# Fitting a nanobody to an aromatic site edged with charge

This site on the TY-Chap central domain-containing protein from Propionibacterium sp. mixes exposed aromatic rings with acidic and basic side chains. A binder has to cover the rings without leaving the neighbouring charges stripped of water and short of partners.

Target sequence: MTEPQLNQDVVNKVQDMLLAIAQGVTLVQKGVFSVRNGSARAFVEVRTRDTFSWVRIAIPLLRGVPASPELADFVAHDDSYIFGHLYLDKWDDGTAVFFVHSLLADYLDEAELGHALGGMMGVADDLDDELKARFGGERFHEDD

Starting nanobody: EVQLVESGGGLVQAGGSLRLSCVASGIISVLNPMAWYRQPPGNERDWVATIFPDSKSYADSVKGRFTVSRDNAKNTLYLQMNSLEPEDTATYYCWDKYNKIWGQGTLVTVSS

The two are predicted to dock like this:
């Protein structure tokens, strides 16, 4: 497994863009930022592989969701977002549900990051409410 | 390859407390779920707690008594164990879900 590499110039670029477009930006770890909007918390991570870097946006929605064919079928057929898609991960306390998206960092600017992050966070609260009502589970509890 | 080393185990009387540490040899992403498991003598490993990144979940048997936390600057995962019971006796392991790496374990013995 390849070790993560830090591209500090890209990290600085992404940090500057986030501070320009969002409130509630926190550095959680080198290369990892948290952005809060109400109850939604997005993570923006700079990743590097070989000669390029990208930004991974991840919004944790639910944890502890009972596995079911209905949930898998819903996620497999959900193509309703301009940015992002649902992702299921099997955890020890049930299924975790994420809303995720990746952007190439080389030509990333404030407008593209702003539309992707803003669009994803704009639907995230309604999305986790809908999924919880239909499939169960709990929202991720954060520092508050 | 990242390695995980647990410490802080030992012998403690029922009602006592212990704090376990799991130190990683390299940087672990906070977006990698980290967990504690335990293996009672003669039994399979049981899930204890998960943290991601600051969201925490616990097995019913330890909820309210155990607290998982992490110090990202030190690449360290912690398990604070309070109100220990003899049934908590086990070897405790940390688990790195992303890299699929177990630590070597630290033994906790709770005497009545």

Numbering is sequential along each chain, not by an antibody scheme. Initially, CDR1 lies across target Gln29, Phe43 and Glu45, CDR2 reaches target Trp91, Phe98 and Phe140, and CDR3 meets target Asp89. Structures and outcomes alike come from a predictive model, not an experiment. Each design mutates the template, meaning the best nanobody so far.

## Design 1

Mutating serine 29 to asparagine, leucine 31 to isoleucine and serine 55 to asparagine is predicted to be detrimental to binding. In the template, Ser29 and Ser55 hydrogen-bond to target Glu45 and Arg63 respectively, while Leu31 rests against target Val32, Phe43 and Glu45. The variant cannot be placed reliably, so we cannot tell which contacts survive.

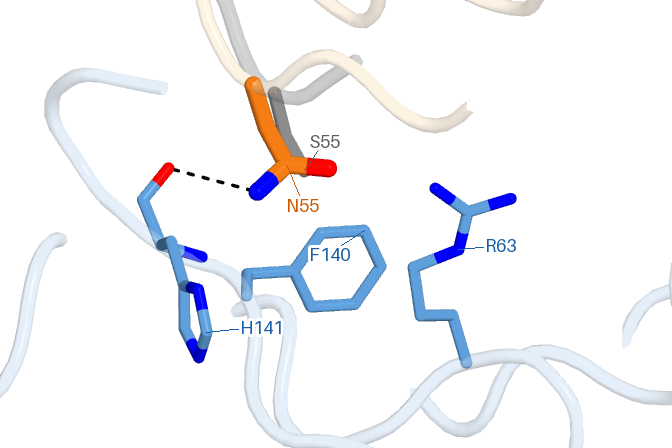
Serine 55 to asparagine beside target Arg63, Phe140 and His141, with the old side chain gray, the new one orange and target residues blue. Dashes in these pictures mark polar contacts in a single prediction; some don't hold up in repeat predictions, and the text doesn't count them.

## Design 2

Isoleucine 28 to leucine with asparagine 99 to proline, against the template: the predicted advantage goes to the template. Position 28 keeps its backbone hydrogen bond to target Gln29, but Pro99 gives up the contact with target Met1. That loss, or a stiffer CDR3, may be the cost.

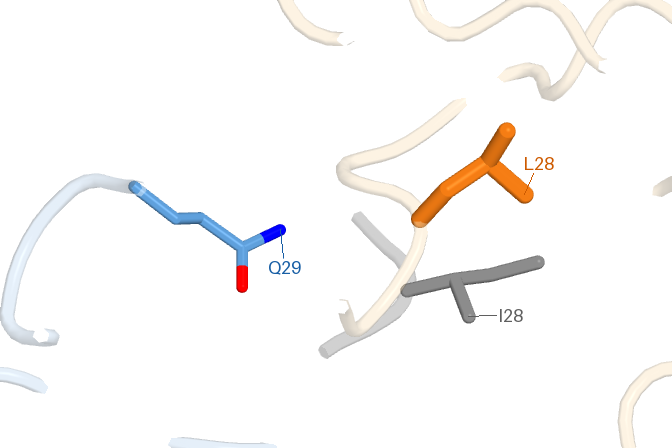
Isoleucine 28 to leucine beside target Gln29.

## Design 3

Changing serine 29 to leucine, proline 33 to isoleucine and serine 57 to tyrosine makes predicted binding far worse. This removes the serines that bond to target Glu45 and Asp93, and the proline lying against target Trp91. Lost polar pairing is a plausible cause, but the variant's placement is too uncertain to say.

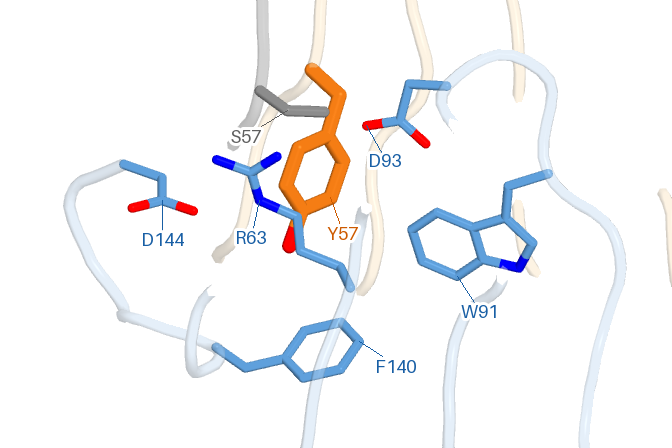
Serine 57 to tyrosine near target Arg63, Trp91 and Asp93.

## Design 4

If we mutate proline 33 to valine, threonine 50 to histidine and serine 55 to valine, we see tighter predicted binding, and this becomes the template. Val33 and His50 both lean on target Trp91, as their predecessors do. Val55 trades hydrogen bonds to target Arg63 and His141 for packing against that arginine, and binder Tyr37 stops packing against target Asp92. Histidine's ring may cover the indole better than threonine can, though no mutation is isolated here.

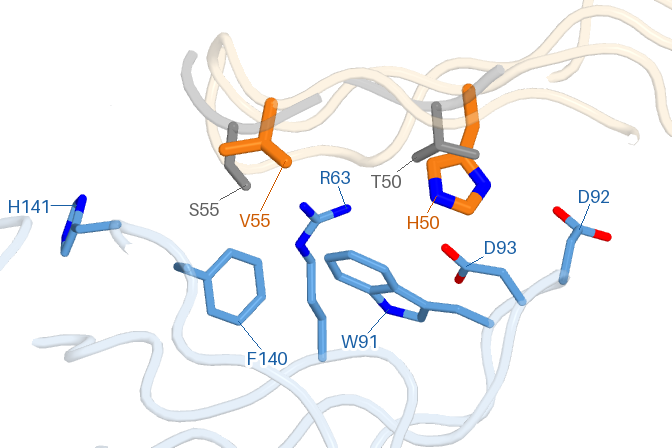
Serine 55 to valine and threonine 50 to histidine near target Arg63, Trp91 and Phe140.

## Design 5

For binding, proline 53 to isoleucine with lysine 97 to tryptophan is computed to be harmful. Ile53 still meets target Phe43. Lys97 makes a salt bridge with target Asp89, bonds to the backbone of target Lys90 and lies along target Trp91, whereas Trp97 merely rests on that lysine. Losing the charge pair is the likely penalty.

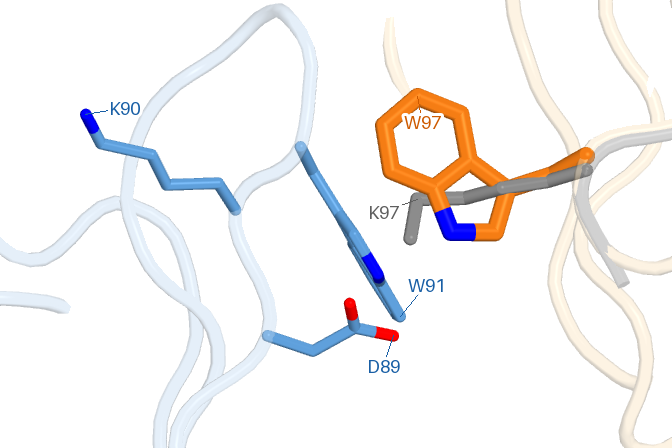
Lysine 97 to tryptophan beside target Asp89, Lys90 and Trp91.

## Design 6

Set proline 53 to isoleucine and lysine 56 to glutamate against the template, and the variant has the predicted advantage, so both carry forward. Ile53 stays on target Phe43, and position 56 only grazes target Arg63 before and after. The contacts do not explain the gain, although glutamate might ease repulsion near the arginine. Ile53's presence here strengthens the suspicion that Trp97 hurts design 5.

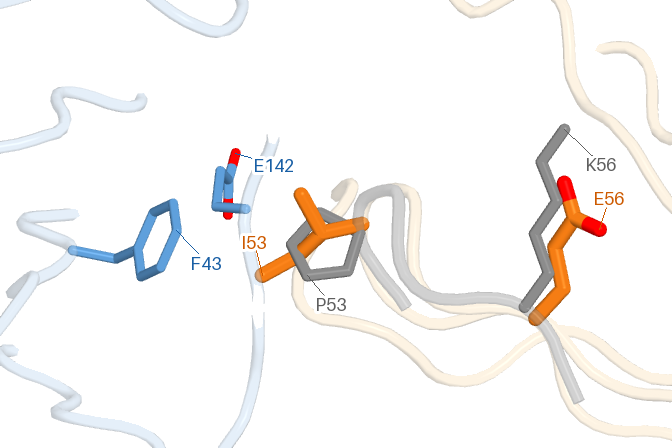
Proline 53 to isoleucine and lysine 56 to glutamate, with target Phe43 and Glu142.

## Design 7

Mutating isoleucine 28 to threonine and serine 57 to histidine makes the modelled nanobody bind much worse. Thr28 retains the backbone bond to target Gln29. His57 keeps serine's hydrogen bonds to target Arg63 and Asp93 and adds packing against both, so the contacts leave this large drop unexplained.

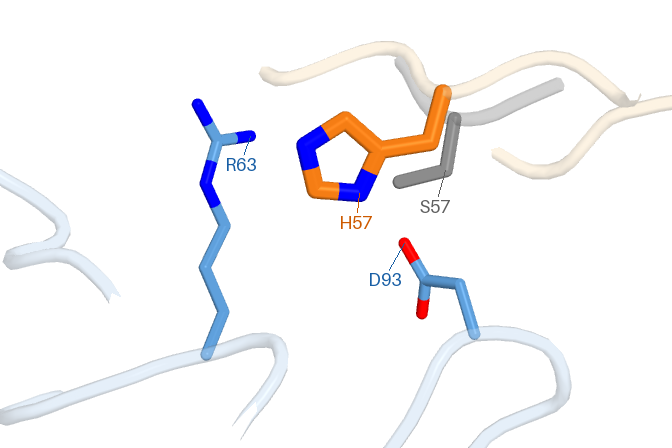
Serine 57 to histidine beside target Arg63 and Asp93.

## Design 8

If we change serine 29 to asparagine, valine 30 to isoleucine and histidine 50 to threonine, predicted binding loosens. Asn29 still bonds to target Glu45, and Ile30 adds contact with target Val28. Thr50, however, scarcely reaches target Trp91, and binder Trp47 loses a hydrogen bond to target Asp92. This hints that His50 is useful.

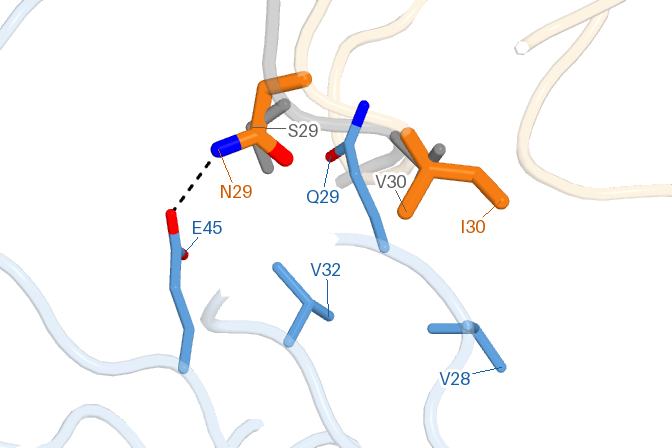
Valine 30 to isoleucine and serine 29 to asparagine near target Val28, Gln29 and Glu45.

## Design 9

Together, valine 55 to tyrosine, serine 57 to arginine and tyrosine 98 to asparagine are predicted to be roughly neutral, and the template stays. Tyr55 leaves target Arg63 for target Arg41 and Phe140, and binder Asp54 gains a salt bridge to the same Arg41. Arg57 pairs with target Asp93 and Glu138 but brings positive charge close to target Arg63. Asn98 drops a faint contact with target Arg47. Gains and costs may cancel.

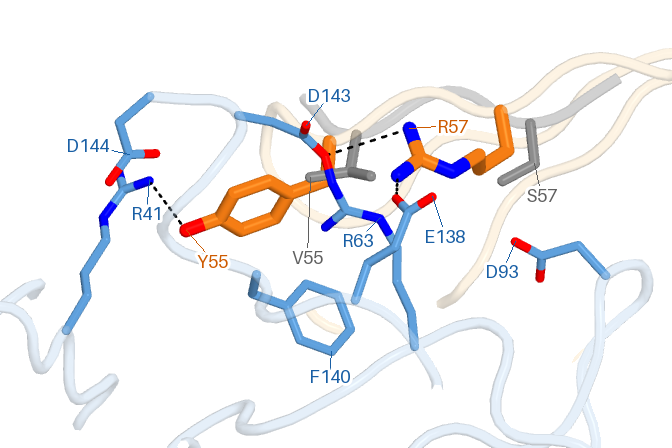
Serine 57 to arginine and valine 55 to tyrosine among target Arg41, Arg63, Asp93, Glu138 and Phe140.

## Design 10

Isoleucine 53 to tyrosine, aspartate 54 to valine and serine 57 to arginine, versus the template: the prediction favors the template. Tyr53 keeps target Phe43 and adds target Val28, while Val54 only brushes target Asp143. Arg57 again bridges to target Asp93 close to target Arg63, which loses its contact with binder Val55. The repulsion may be less well compensated this time.

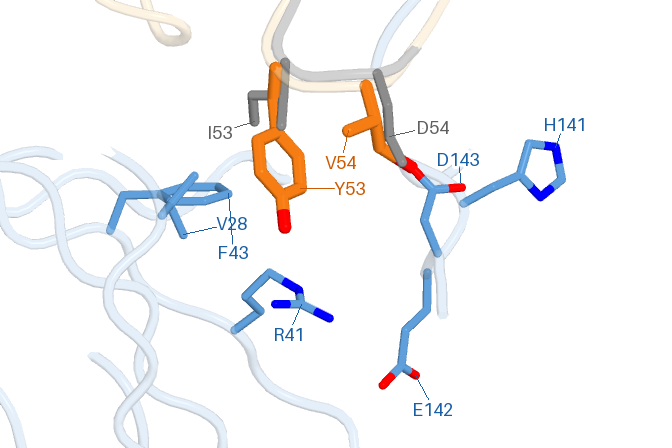
Isoleucine 53 to tyrosine and aspartate 54 to valine near target Val28, Phe43 and Asp143.

## Design 11

Changing phenylalanine 52 to methionine and aspartate 54 to asparagine makes computed binding worse. Phe52 nestles among target Pro60, Trp91, Phe98 and Phe140, of which methionine retains only Trp91 and Phe98. Position 54 has no stable contact either way, so the missing ring is the likelier cause.

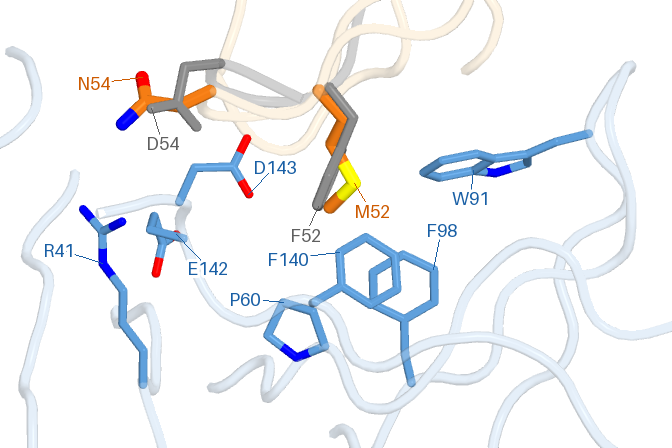
Phenylalanine 52 to methionine and aspartate 54 to asparagine near target Pro60, Trp91, Phe98 and Phe140.

## Design 12

If we introduce valine 33 to tyrosine, methionine 34 to leucine and tyrosine 98 to asparagine, we get tighter modelled binding and a new template. Tyr33 keeps the packing against target Trp91 and adds hydrogen bonds to the side chain and backbone of target Asp92. Neither Leu34 nor Asn98 holds a lasting contact. Binder Trp47 loses its bond to that aspartate and binder Lys97 leaves the indole, but tyrosine's combination of ring and hydroxyl plausibly outweighs both losses.

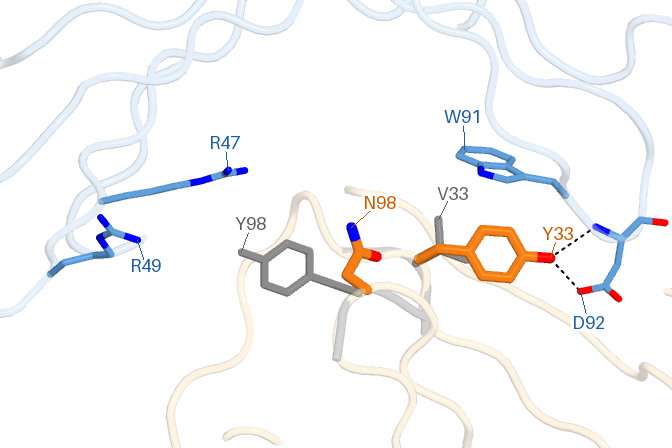
Valine 33 to tyrosine and tyrosine 98 to asparagine, with target Arg47, Trp91 and Asp92.

## Design 13

Valine 30 to tyrosine, tyrosine 33 to proline and histidine 50 to threonine are together predicted to be strongly detrimental. Tyr30 gains target Val28 and Phe43, and binder Asp54 and Lys97 recover contacts. But Pro33, though still on target Trp91, cannot hydrogen-bond to target Asp92 as tyrosine does, and Thr50 loses the indole. Gains elsewhere apparently cannot replace the hold on this target loop.

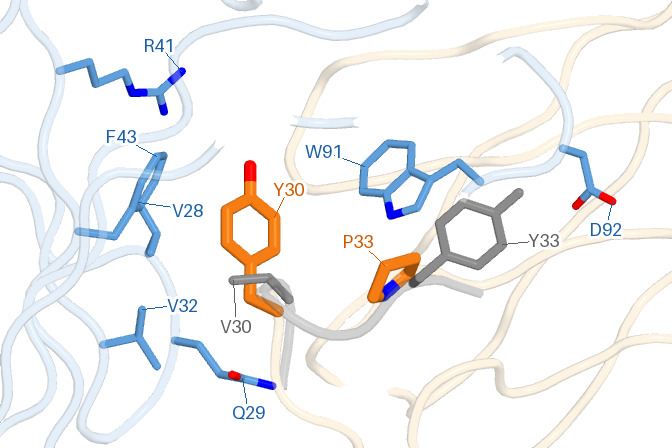
Valine 30 to tyrosine and tyrosine 33 to proline near target Val28, Phe43, Trp91 and Asp92.

## Design 14

Compare serine 29 to histidine plus isoleucine 53 to leucine with the template, and the template keeps the predicted advantage. His29 preserves the bond to target Glu45, and Leu53 the contact with target Phe43. Binder Leu31 no longer rests against the glutamate, perhaps reflecting local crowding, but the contacts explain little.

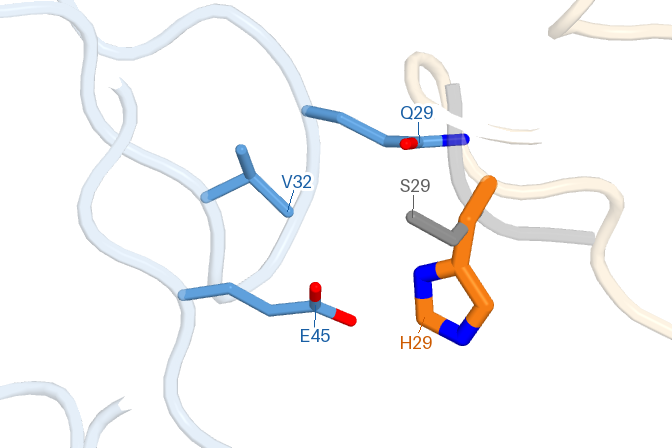
Serine 29 to histidine beside target Gln29, Val32 and Glu45.

## Design 15

Mutating serine 29 to histidine, phenylalanine 52 to leucine and serine 57 to isoleucine makes expected binding far weaker. Leu52 keeps only target Trp91 from phenylalanine's pocket, and Ile57 offers target Asp93 hydrocarbon in place of a hydrogen bond. Both probably hurt. His29 still bonds to target Glu45, but binder Val30 and Leu31 lose some packing.

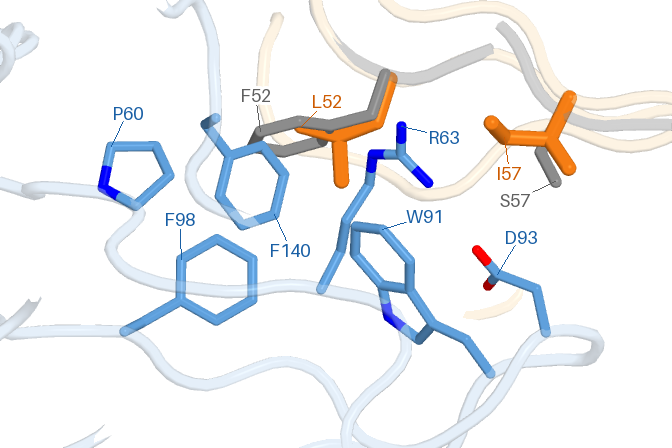
Phenylalanine 52 to leucine and serine 57 to isoleucine near target Pro60, Trp91, Asp93, Phe98 and Phe140.

## Design 16

If we change serine 29 to asparagine, asparagine 32 to aspartate and phenylalanine 52 to tyrosine, predicted binding is much looser. The nanobody shifts, and CDR1 loses its backbone bonds to target Gln29. Asn29 leaves target Glu45 for target Arg47 and Thr48. Position 32, previously unengaged, pairs with that arginine but sits near the like-charged glutamate. Tyr52 exchanges target Pro60 and Phe140 for target Phe43. Either the added charge or the added hydroxyl could be driving the shift.

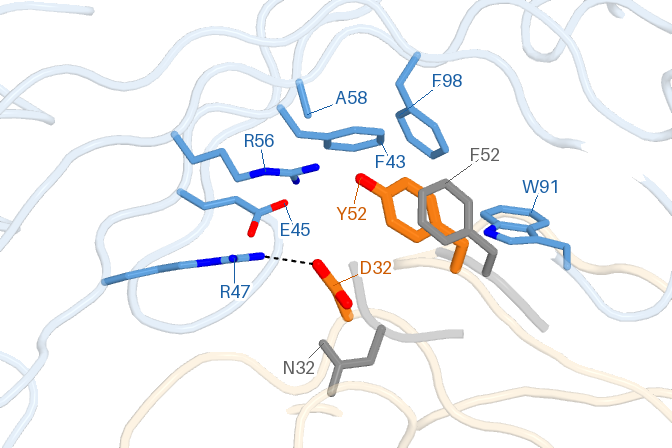
Phenylalanine 52 to tyrosine and asparagine 32 to aspartate near target Phe43, Glu45, Arg47, Trp91 and Phe98.

## What this target wants

The best overall is design 12, predicted to bind far better than the start, with a confidently modelled interface. It accumulates Tyr33, Leu34, His50, Ile53, Val55, Glu56 and Asn98.

Final sequence: EVQLVESGGGLVQAGGSLRLSCVASGIISVLNYLAWYRQPPGNERDWVAHIFIDVESYADSVKGRFTVSRDNAKNTLYLQMNSLEPEDTATYYCWDKNNKIWGQGTLVTVSS

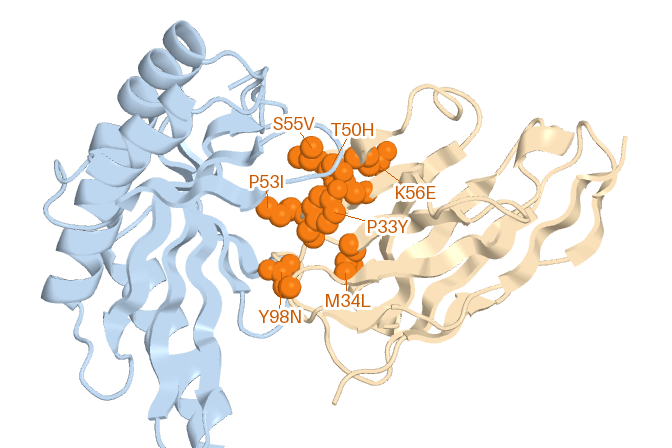
The final complex, with the target pale blue, the binder pale orange and side chains that differ from the start as orange spheres.

The predictions favor rings around target Trp91: phenylalanine at binder position 52 to span the hydrophobic pocket, histidine at 50, and tyrosine at 33, which joins framework Tyr37 and Trp47 at target Asp92. Aliphatic Leu31 and Ile53 cover target Phe43, and Val55 lies against target Arg63 and Phe140.

Around that core, they favor matched polar partners: Lys97 for target Asp89, Ser57 for target Asp93, Ser29 for target Glu45, and the CDR1 backbone for target Gln29. Because the mutations come in groups, each preference is an inference. On that basis, avoid replacing Phe52, returning position 50 to threonine, removing the charge at 97, enlarging Ser29, or putting a ring or branched hydrocarbon at 57.